# Fitting a helical minibinder to a STAS domain

How does a small protein hold on to a surface where greasy side chains are interspersed with serines and charged groups? Covering nonpolar atoms is generally favorable, but a buried polar group needs a partner, and every side chain must fit the available space. That is the problem posed by this site on a STAS domain-containing protein from Endozoicomonas.

Target sequence: MVLVFDRLGENGVGSKETISGLFIKGFQESAIMQLERLAPGHFSLNGIVNFDNAVEVESEGRKLLEKDISPDGVLKVSLGNLLKGDSSTLSVCLSWIRLAQDKGGHLCLSDMPEELAALAKVCGIAPILQENSCS

Starting 69-residue binder: SEFERLFFLATILADVIEENIDKIAKKNEELKKELKKAIKELRKAKDVESIRKNRNKIEEIALKAAEEA

In silico complex, binder last:
Amino acid sequence: MVLVFDRLGENGVGSKETISGLFIKGFQESAIMQLERLAPGHFSLNGIVNFDNAVEVESEGRKLLEKDISPDGVLKVSLGNLLKGDSSTLSVCLSWIRLAQDKGGHLCLSDMPEELAALAKVCGIAPILQENSCS
Amino acid sequence: SEFERLFFLATILADVIEENIDKIAKKNEELKKELKKAIKELRKAKDVESIRKNRNKIEEIALKAAEEA
């Protein structure tokens, strides 16, 4: 069954769903951009990050971060508006930390949800996240 | 491709876990072996579902090891 946004819950799709079956994962931009630029060098990772969207979140976020990164500069990414995350979220964060390092800058994380921080500790990456904490 | 990007993301995390495996599972050699095996299977993955399965396995084992700590 294909959902229609202007008729949610029916067998059809919304007004923008002429190819609705194809917009299951990587093209589900109907909601929001996951990484939002709040100001130069300041970002917020929003919503839900999981295995199904991690590739898109990483790729789109990478494009955004690359515009602001500079040698010896610091990018700040707040996780305070992250509603749900898992180990895929940690993978994305690690990828962005490496991106900043490769460009000669730094990326720091702030406002990490307790549940994600606990998972990071379980996975042995808490030292890396601590070294890249904004505070 | 999507597979290659997923593989990249999964292996970033797996590499860090493997580097810290003695800290993660120091109390249980059997869980350590299971974790190493799951990481090895992830690195051999040939499709998205194999990545998903083995990433979930790695997370499950790591959580179990943490509960015993």

The site is mostly helical, with loops contributing the target's Phe51, Asp52, Asp86 and Gly124. The binder meets it with its first and third helices. All structures and binding effects described here are computed, not measured. Each step mutates the working design, meaning the best binder so far, and is compared with it.

## Step 1: Leu9 to Ile

Is it correct to say that Leu9 to Ile outperforms the starting binder? Incorrect; it is predicted to bind far worse.

In the binder's first helix, Leu9 nestles among the target's Ala54, Val55, Glu58, Ser91 and Val92. Isoleucine keeps the backbone hydrogen bond to Ser91 but trades Glu58 and Val92 for Phe51 and Ser88. The binder's Arg5 and Arg55 also lose hydrogen bonds. The two side chains are isomers, so shape is the likely cause: isoleucine branches closer to the backbone and seems to sit differently. Leu9 stays.

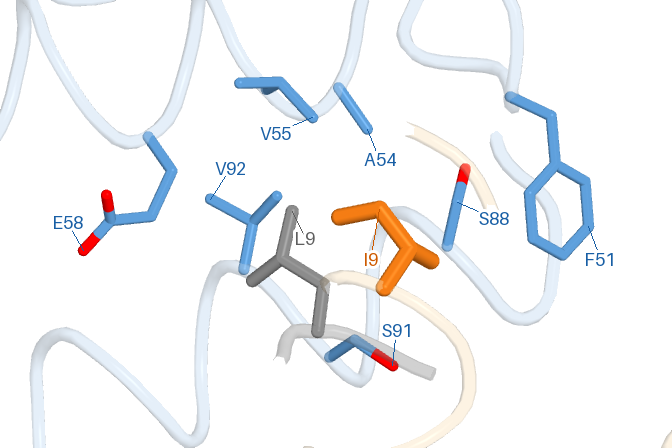
Leu9 to Ile near the target's Phe51, Val55, Glu58 and Val92, with the old side chain gray, the new one orange and target residues blue. In every panel, a dashed line is a polar contact in that particular model; some don't hold up in repeat predictions, and the text doesn't count them.

## Step 2: Glu2 to Tyr

Does the binder bind the target better with Glu2 to Tyr? Yes, the prediction is for better binding.

At the start of the first helix, Glu2 only grazes the target's Val55, whereas tyrosine rests against it. Covering this nonpolar side chain may help, as may removing a negative charge from an acidic part of the site. Tyr2 enters the working design.

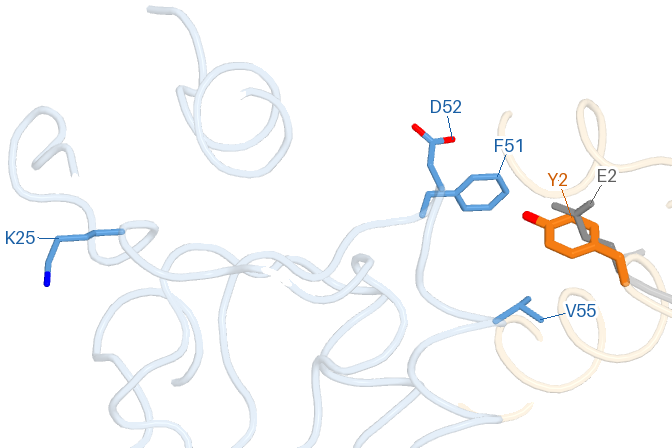
Glu2 to Tyr beside the target's Phe51, Asp52 and Val55.

## Step 3: Leu6 to Trp, Asn20 to Ile and Ala62 to Val

Would Leu6 to Trp, Asn20 to Ile and Ala62 to Val together hurt the binder's grip? Yes, they are expected to weaken it greatly.

Trp6 touches the target's Phe51 and Val55 just as leucine does, with much more bulk. Ile20 cannot make asparagine's hydrogen bond to the Gly124 backbone. Val62, in the third helix, gains contact with Val122 and Cys123, but the binder's Ile17, Ile24 and Val48 each lose contact. Crowding or the missing bond could be responsible, and the set is dropped.

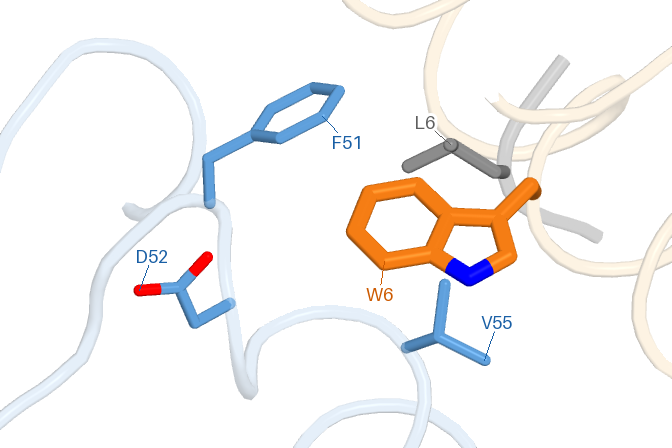
Leu6 to Trp beside the target's Phe51, Asp52 and Val55.

## Step 4: Arg55 to Asn

True or false: Arg55 to Asn changes binding very little. True, according to the prediction.

From the third helix, Arg55 lies against the target's Phe51 and hydrogen-bonds to Ser87 and Ser88. The shorter asparagine keeps only the Ser87 bond, while the binder's Glu59 regains a contact with Leu119. Arginine's reach appears dispensable, but with nothing gained overall, it remains.

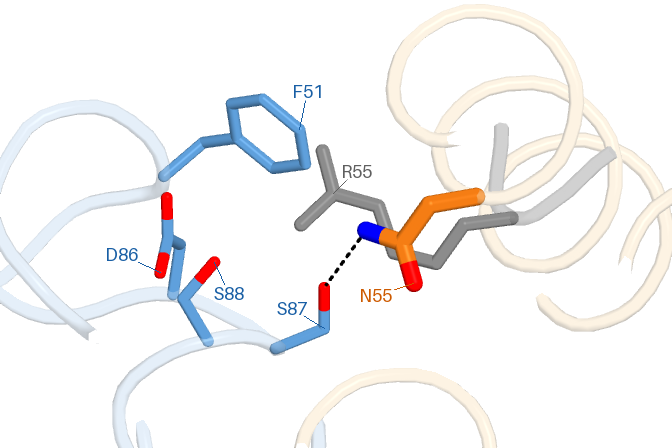
Arg55 to Asn near the target's Phe51, Asp86, Ser87 and Ser88.

## Step 5: Ile24 to Phe

Is it correct to say that Ile24 to Phe outperforms the working design? Incorrect; its predicted binding is weaker.

At the far end of the first helix, Ile24 touches the target's Cys123 and Gly124. Phenylalanine retains only Cys123, suggesting that a rigid ring follows this turn of the target chain less well than a compact aliphatic group. Ile24 is kept.

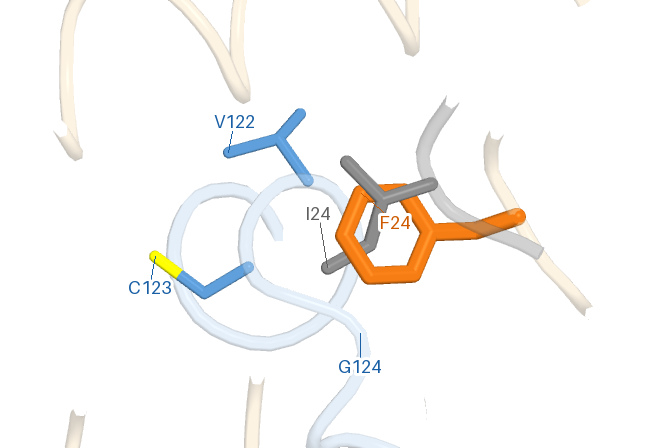
Ile24 to Phe beside the target's Val122, Cys123 and Gly124.

## Step 6: Ala62 to Val

Does the binder bind better with Ala62 to Val alone? Yes, stronger binding is predicted.

Ala62 scarcely reaches the target's Val122. Valine settles against both Val122 and Cys123, probably filling a small hydrophobic gap. Val62 is carried forward. Its success alone suggests that the trouble in step 3 comes from Trp6, Ile20 or the combination.

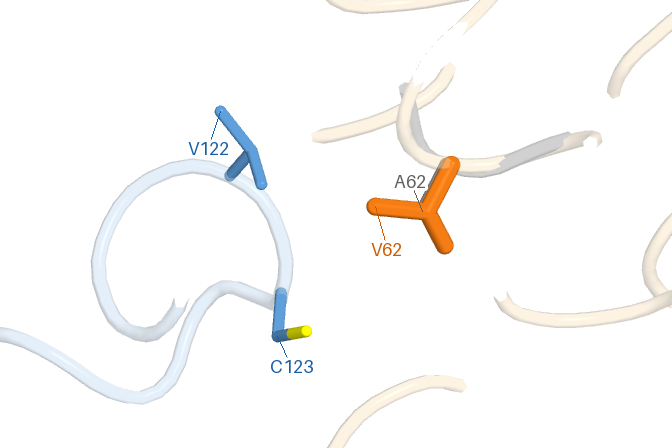
Ala62 to Val beside the target's Val122 and Cys123.

## Step 7: Lys40 to Ser

Would Lys40 to Ser hurt the binder's grip? No, modelled binding holds steady.

Position 40 lies in the second helix, where neither lysine nor serine makes lasting contact with the target. Removing the charge therefore breaks no interface interaction, and the working design keeps Lys40.

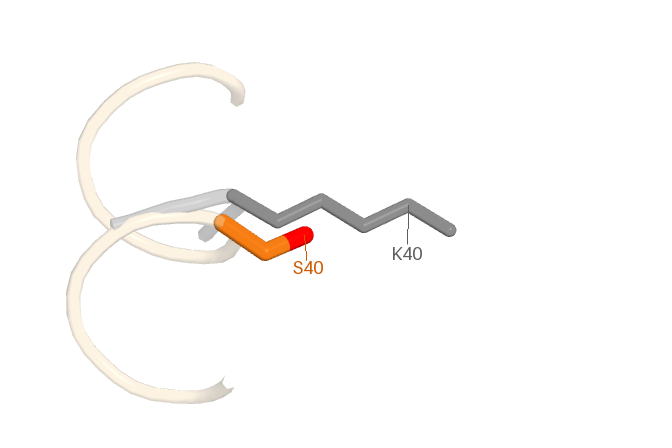
Lys40 to Ser, with no target residue close enough to be drawn.

## Step 8: Leu6 to Ala, Val16 to Leu and Lys64 to Arg

True or false: combining Leu6 to Ala, Val16 to Leu and Lys64 to Arg changes binding very little. False; predicted binding improves.

Ala6 gives up the target's Phe51 and only brushes Val55. Leu16 keeps valine's contacts with Ile125 and Ile128 and extends to Leu94. Position 64 stays clear of the target. Elsewhere, the binder's Leu63 meets Leu119, and Glu59 comes near the like-charged Asp86. Fuller packing at 16 or less crowding at 6 could help, but their effects cannot be separated. All three mutations are adopted.

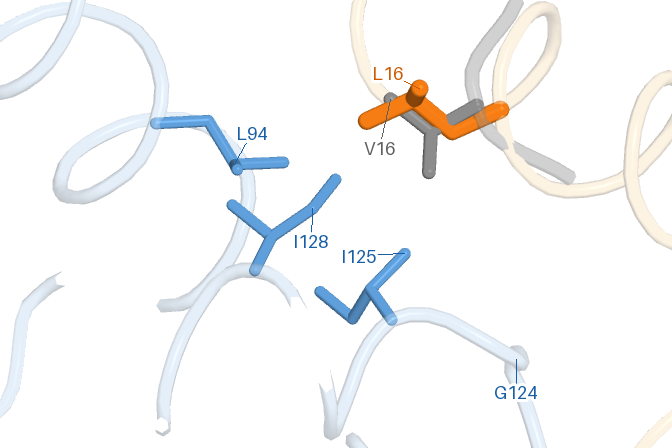
Val16 to Leu among the target's Leu94, Gly124, Ile125 and Ile128.

## Step 9: Leu13 to Phe, Ile24 to Arg and Val62 to Ile

Is it correct to say that Leu13 to Phe, Ile24 to Arg and Val62 to Ile together outperform the working design? Incorrect; computed binding is much poorer.

Phe13 keeps the target's Ser87 but exchanges Leu94 and Ile125 for Cys123. Arg24 moves from Cys123 to Val122, and Ile62 loses Cys123. The binder's Arg5 also loses its hydrogen bond to Ser59, and Arg55 its salt bridge to Asp86. Enlarging three side chains around one patch may overfill it, although no single culprit is identified. None is retained.

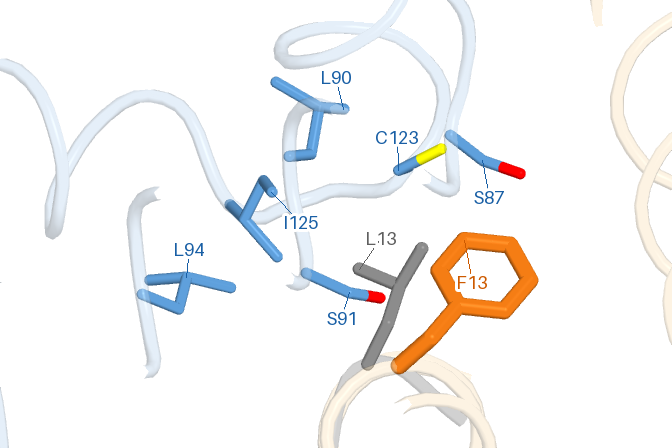
Leu13 to Phe near the target's Ser87, Leu94, Cys123 and Ile125.

## Step 10: Arg55 to Asn

Does the present working design bind better with Arg55 to Asn? No, it is predicted to bind about the same.

Here Arg55 has a salt bridge to the target's Asp86 as well as its Phe51 contact and bonds to Ser87 and Ser88. Asparagine merely skims Phe51 and Ser88, and the binder's Arg5 lets go of Ser59. Such polar links may yield little net benefit because water competes for them. Arg55 stays.

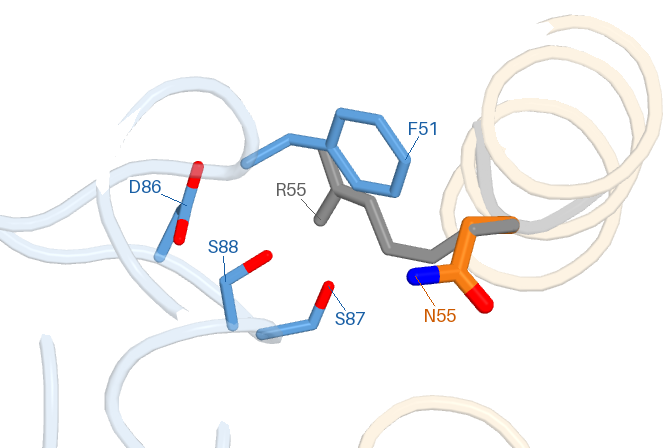
Arg55 to Asn beside the target's Phe51, Asp86, Ser87 and Ser88.

## Step 11: Phe8 to Glu, Ala10 to His and Arg52 to Lys

Would Phe8 to Glu, Ala10 to His and Arg52 to Lys hurt the binder's grip? No, binding is expected to hold.

Glu8 loses phenylalanine's faint contact with the target's Ser95 and Arg98, while His10 reaches Phe51 and Ser88. Lys52 preserves both the Phe51 contact and the salt bridge to Asp52. The binder's Leu9 loses its backbone bond to Ser91. Small gains and losses may cancel, and the set is not adopted.

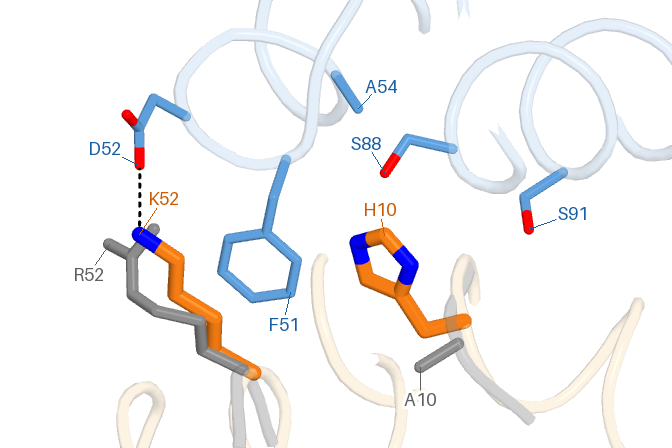
Arg52 to Lys and Ala10 to His near the target's Phe51, Asp52, Ser88 and Ser91.

## Step 12: Tyr2 to His

True or false: Tyr2 to His changes binding very little. True; the two are predicted to be comparable.

Histidine's smaller ring still leans on the target's Val55, so tyrosine's size and hydroxyl seem unnecessary. Tyr2 remains in place.

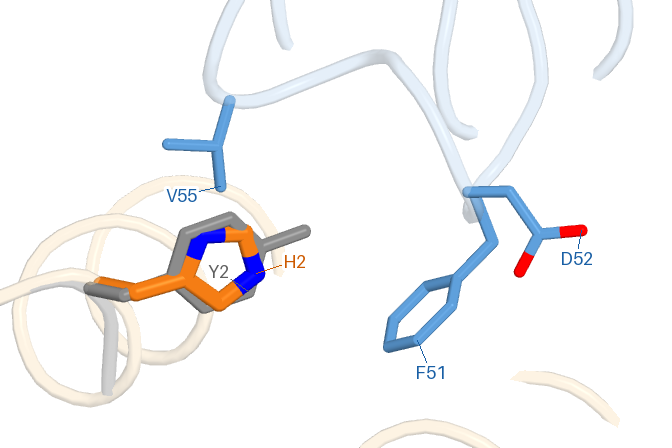
Tyr2 to His beside the target's Phe51, Asp52 and Val55.

## Step 13: Tyr2 to Arg

Is it correct to say that Tyr2 to Arg outperforms the working design? Incorrect; modelled binding is on par.

Arginine also covers the target's Val55, presumably with its hydrocarbon stem, so a ring appears optional. Tyrosine, histidine and arginine all make this contact and all lack glutamate's negative charge, leaving both explanations from step 2 open. Tyr2 is kept.

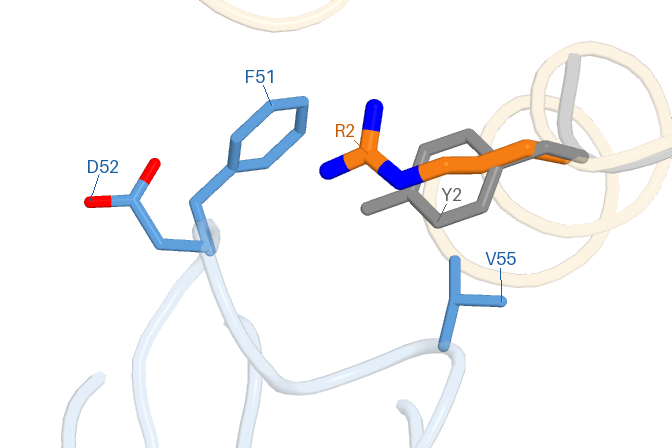
Tyr2 to Arg beside the target's Phe51, Asp52 and Val55.

## Step 14: Tyr2 to Trp, Ile12 to Trp and Leu16 to Phe

Does the binder bind better with Tyr2 to Trp, Ile12 to Trp and Leu16 to Phe? No, it is predicted to bind far worse.

Trp2 keeps the target's Val55 and adds packing and a hydrogen bond with Glu56. Trp12 retains Leu94 and Arg98 but loses Ser91. Phe16 touches Leu94, Ile125 and Ile128, as leucine does. These contacts do not explain so large a decline, though big rings one helical turn apart at 12 and 16 might crowd each other. The set is discarded.

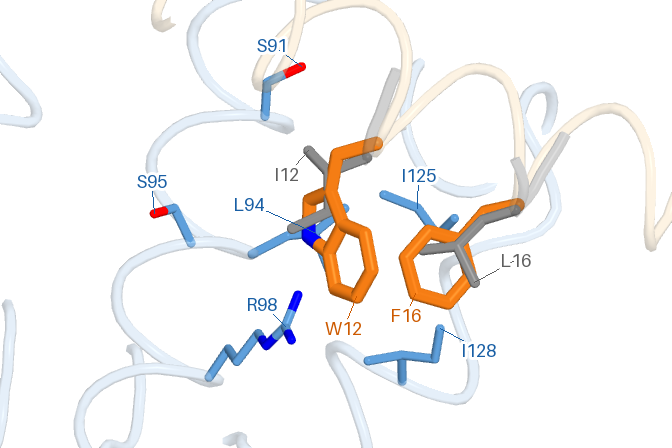
Ile12 to Trp and Leu16 to Phe near the target's Leu94, Arg98, Ile125 and Ile128.

## Step 15: Arg55 to Ile

Would Arg55 to Ile hurt the binder's grip? No, computed binding stays level.

Isoleucine gives up all of arginine's polar links and its Phe51 contact, only just reaching the target's Ser87. The binder's Glu59 gains a hydrogen bond to the Ser87 backbone, which may compensate. Even a nonpolar residue is tolerated, though Arg55 is retained.

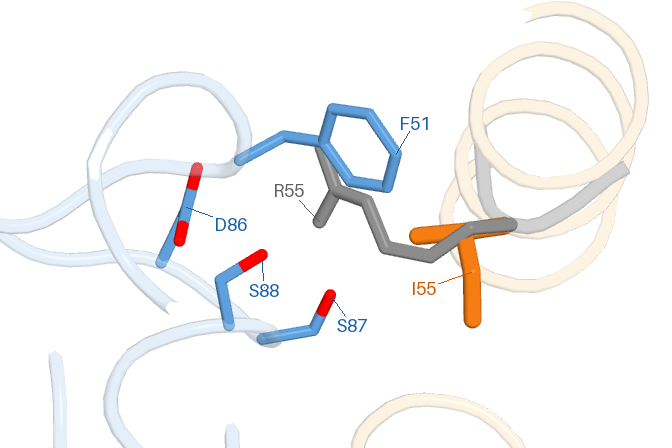
Arg55 to Ile near the target's Phe51, Asp86, Ser87 and Ser88.

## Step 16: Arg55 to Lys

True or false: Arg55 to Lys changes binding very little. True; no clear shift is predicted.

Lysine keeps the target's Phe51 and the Ser87 hydrogen bond, but not the links to Asp86 and Ser88. The binder's Glu59 is no longer close to Asp86, and Leu63 leaves Leu119. With asparagine, isoleucine and lysine all matching arginine, this position looks permissive. The working design is unchanged.

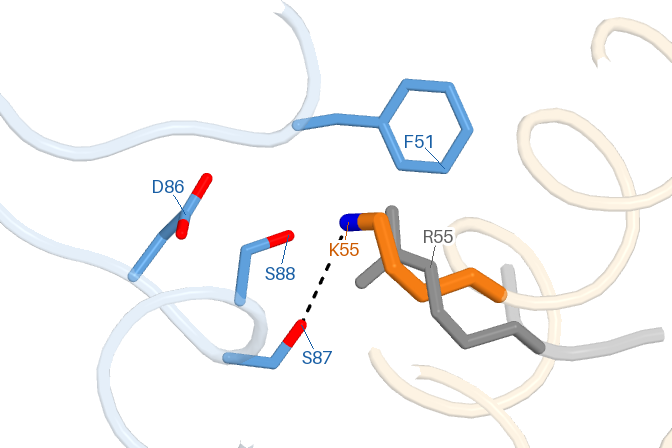
Arg55 to Lys near the target's Phe51, Asp86, Ser87 and Ser88.

## Step 17: Leu16 to Pro

Is it correct to say that Leu16 to Pro outperforms the working design? Incorrect; predicted binding is about equal.

Proline holds the target's Ile125 but loses Leu94 and Ile128, while the binder's Ile12 and Glu59 gain contacts with Ser95 and Ser87, respectively. Proline usually disrupts helices, and the contacts do not readily explain this tolerance. The result cautions against crediting Leu16 alone for step 8. Leucine stays.

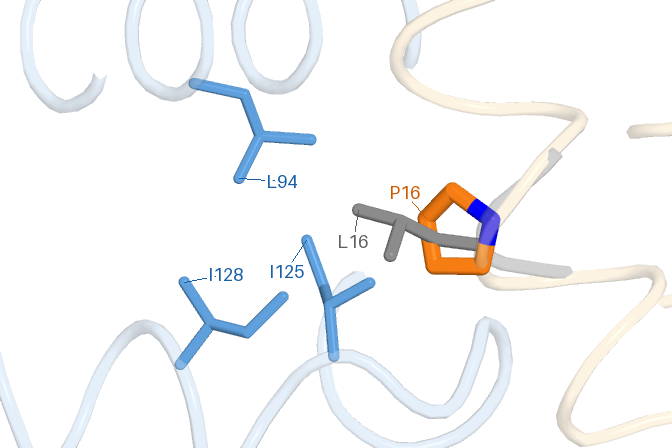
Leu16 to Pro beside the target's Leu94, Ile125 and Ile128.

## Step 18: Ile12 to Leu

Does the binder bind better with Ile12 to Leu? No, about the same is expected.

Leucine keeps the target's Leu94 and Arg98 and swaps Ser91 for Ser95. Exchanging these isomers is costly at position 9, so position 12 probably faces a more forgiving surface. Ile12 is kept.

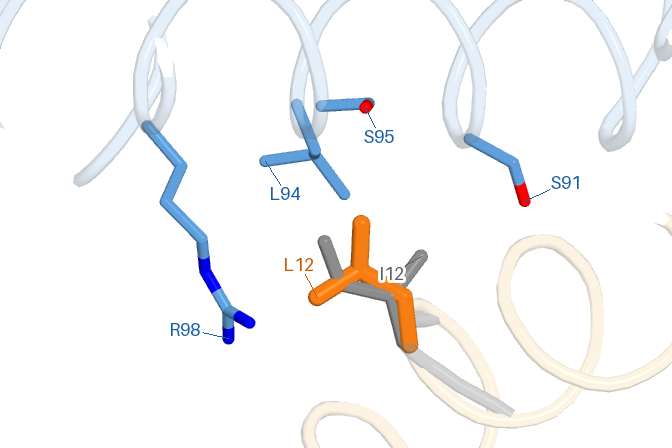
Ile12 to Leu beside the target's Ser91, Leu94, Ser95 and Arg98.

## Step 19: Ile12 to Tyr

Would Ile12 to Tyr hurt the binder's grip? No, the prediction shows little change.

Tyrosine loses the target's Ser91 but still lies against Leu94 and Arg98. A ring can evidently fit here, so aromatic character at 12 is unlikely to explain step 14 by itself. Ile12 remains.

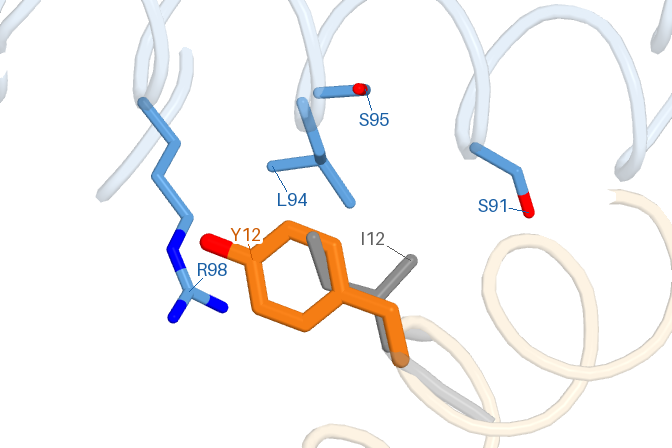
Ile12 to Tyr beside the target's Ser91, Leu94, Ser95 and Arg98.

## What this target wants from a binder

The best design is the one from step 8, carrying Glu2 to Tyr, Leu6 to Ala, Val16 to Leu, Ala62 to Val and Lys64 to Arg. It is predicted to bind far better than the starting binder, with a confidently modelled interface.

Final sequence: SYFERAFFLATILADLIEENIDKIAKKNEELKKELKKAIKELRKAKDVESIRKNRNKIEEIVLRAAEEA

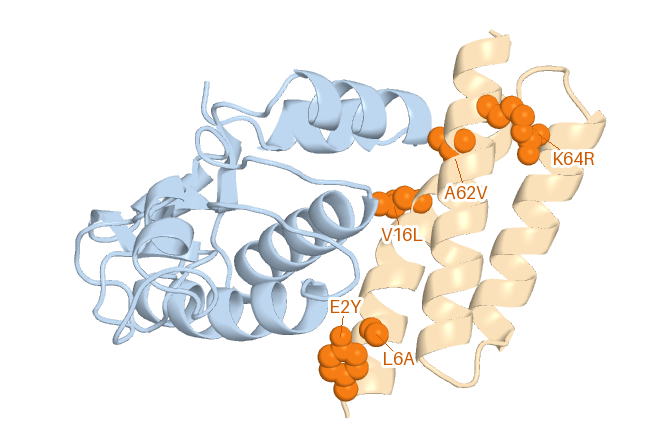
The final complex, with the target pale blue, the binder pale orange and side chains that differ from the start as orange spheres.

The predictions favor closely fitted aliphatic side chains. Binder position 9 wants leucine against the target's Ala54, Val55 and Val92. Leu13 and Leu16 cover Leu94 and Ile125, while Ile17, Ile24 and Val62 gather around Cys123, with valine preferred to alanine at 62. Position 2 favors a residue that covers Val55 without a negative charge, and alanine suffices at 6 in the final design.

The binder's Val48, Ile51 and Arg52 surround the target's Phe51. Polar links run from Arg5 to Ser59, Asn20 to the Gly124 backbone and Arg52 to Asp52, though none is tested alone. Positions 12 and 55 accept varied side chains despite touching the target.

The predictions argue against isoleucine at 9, phenylalanine at 24 and enlarging several interface side chains at once, especially near the target's Leu94 and Cys123. They favor filling small gaps with side chains of the matching shape over adding bulk.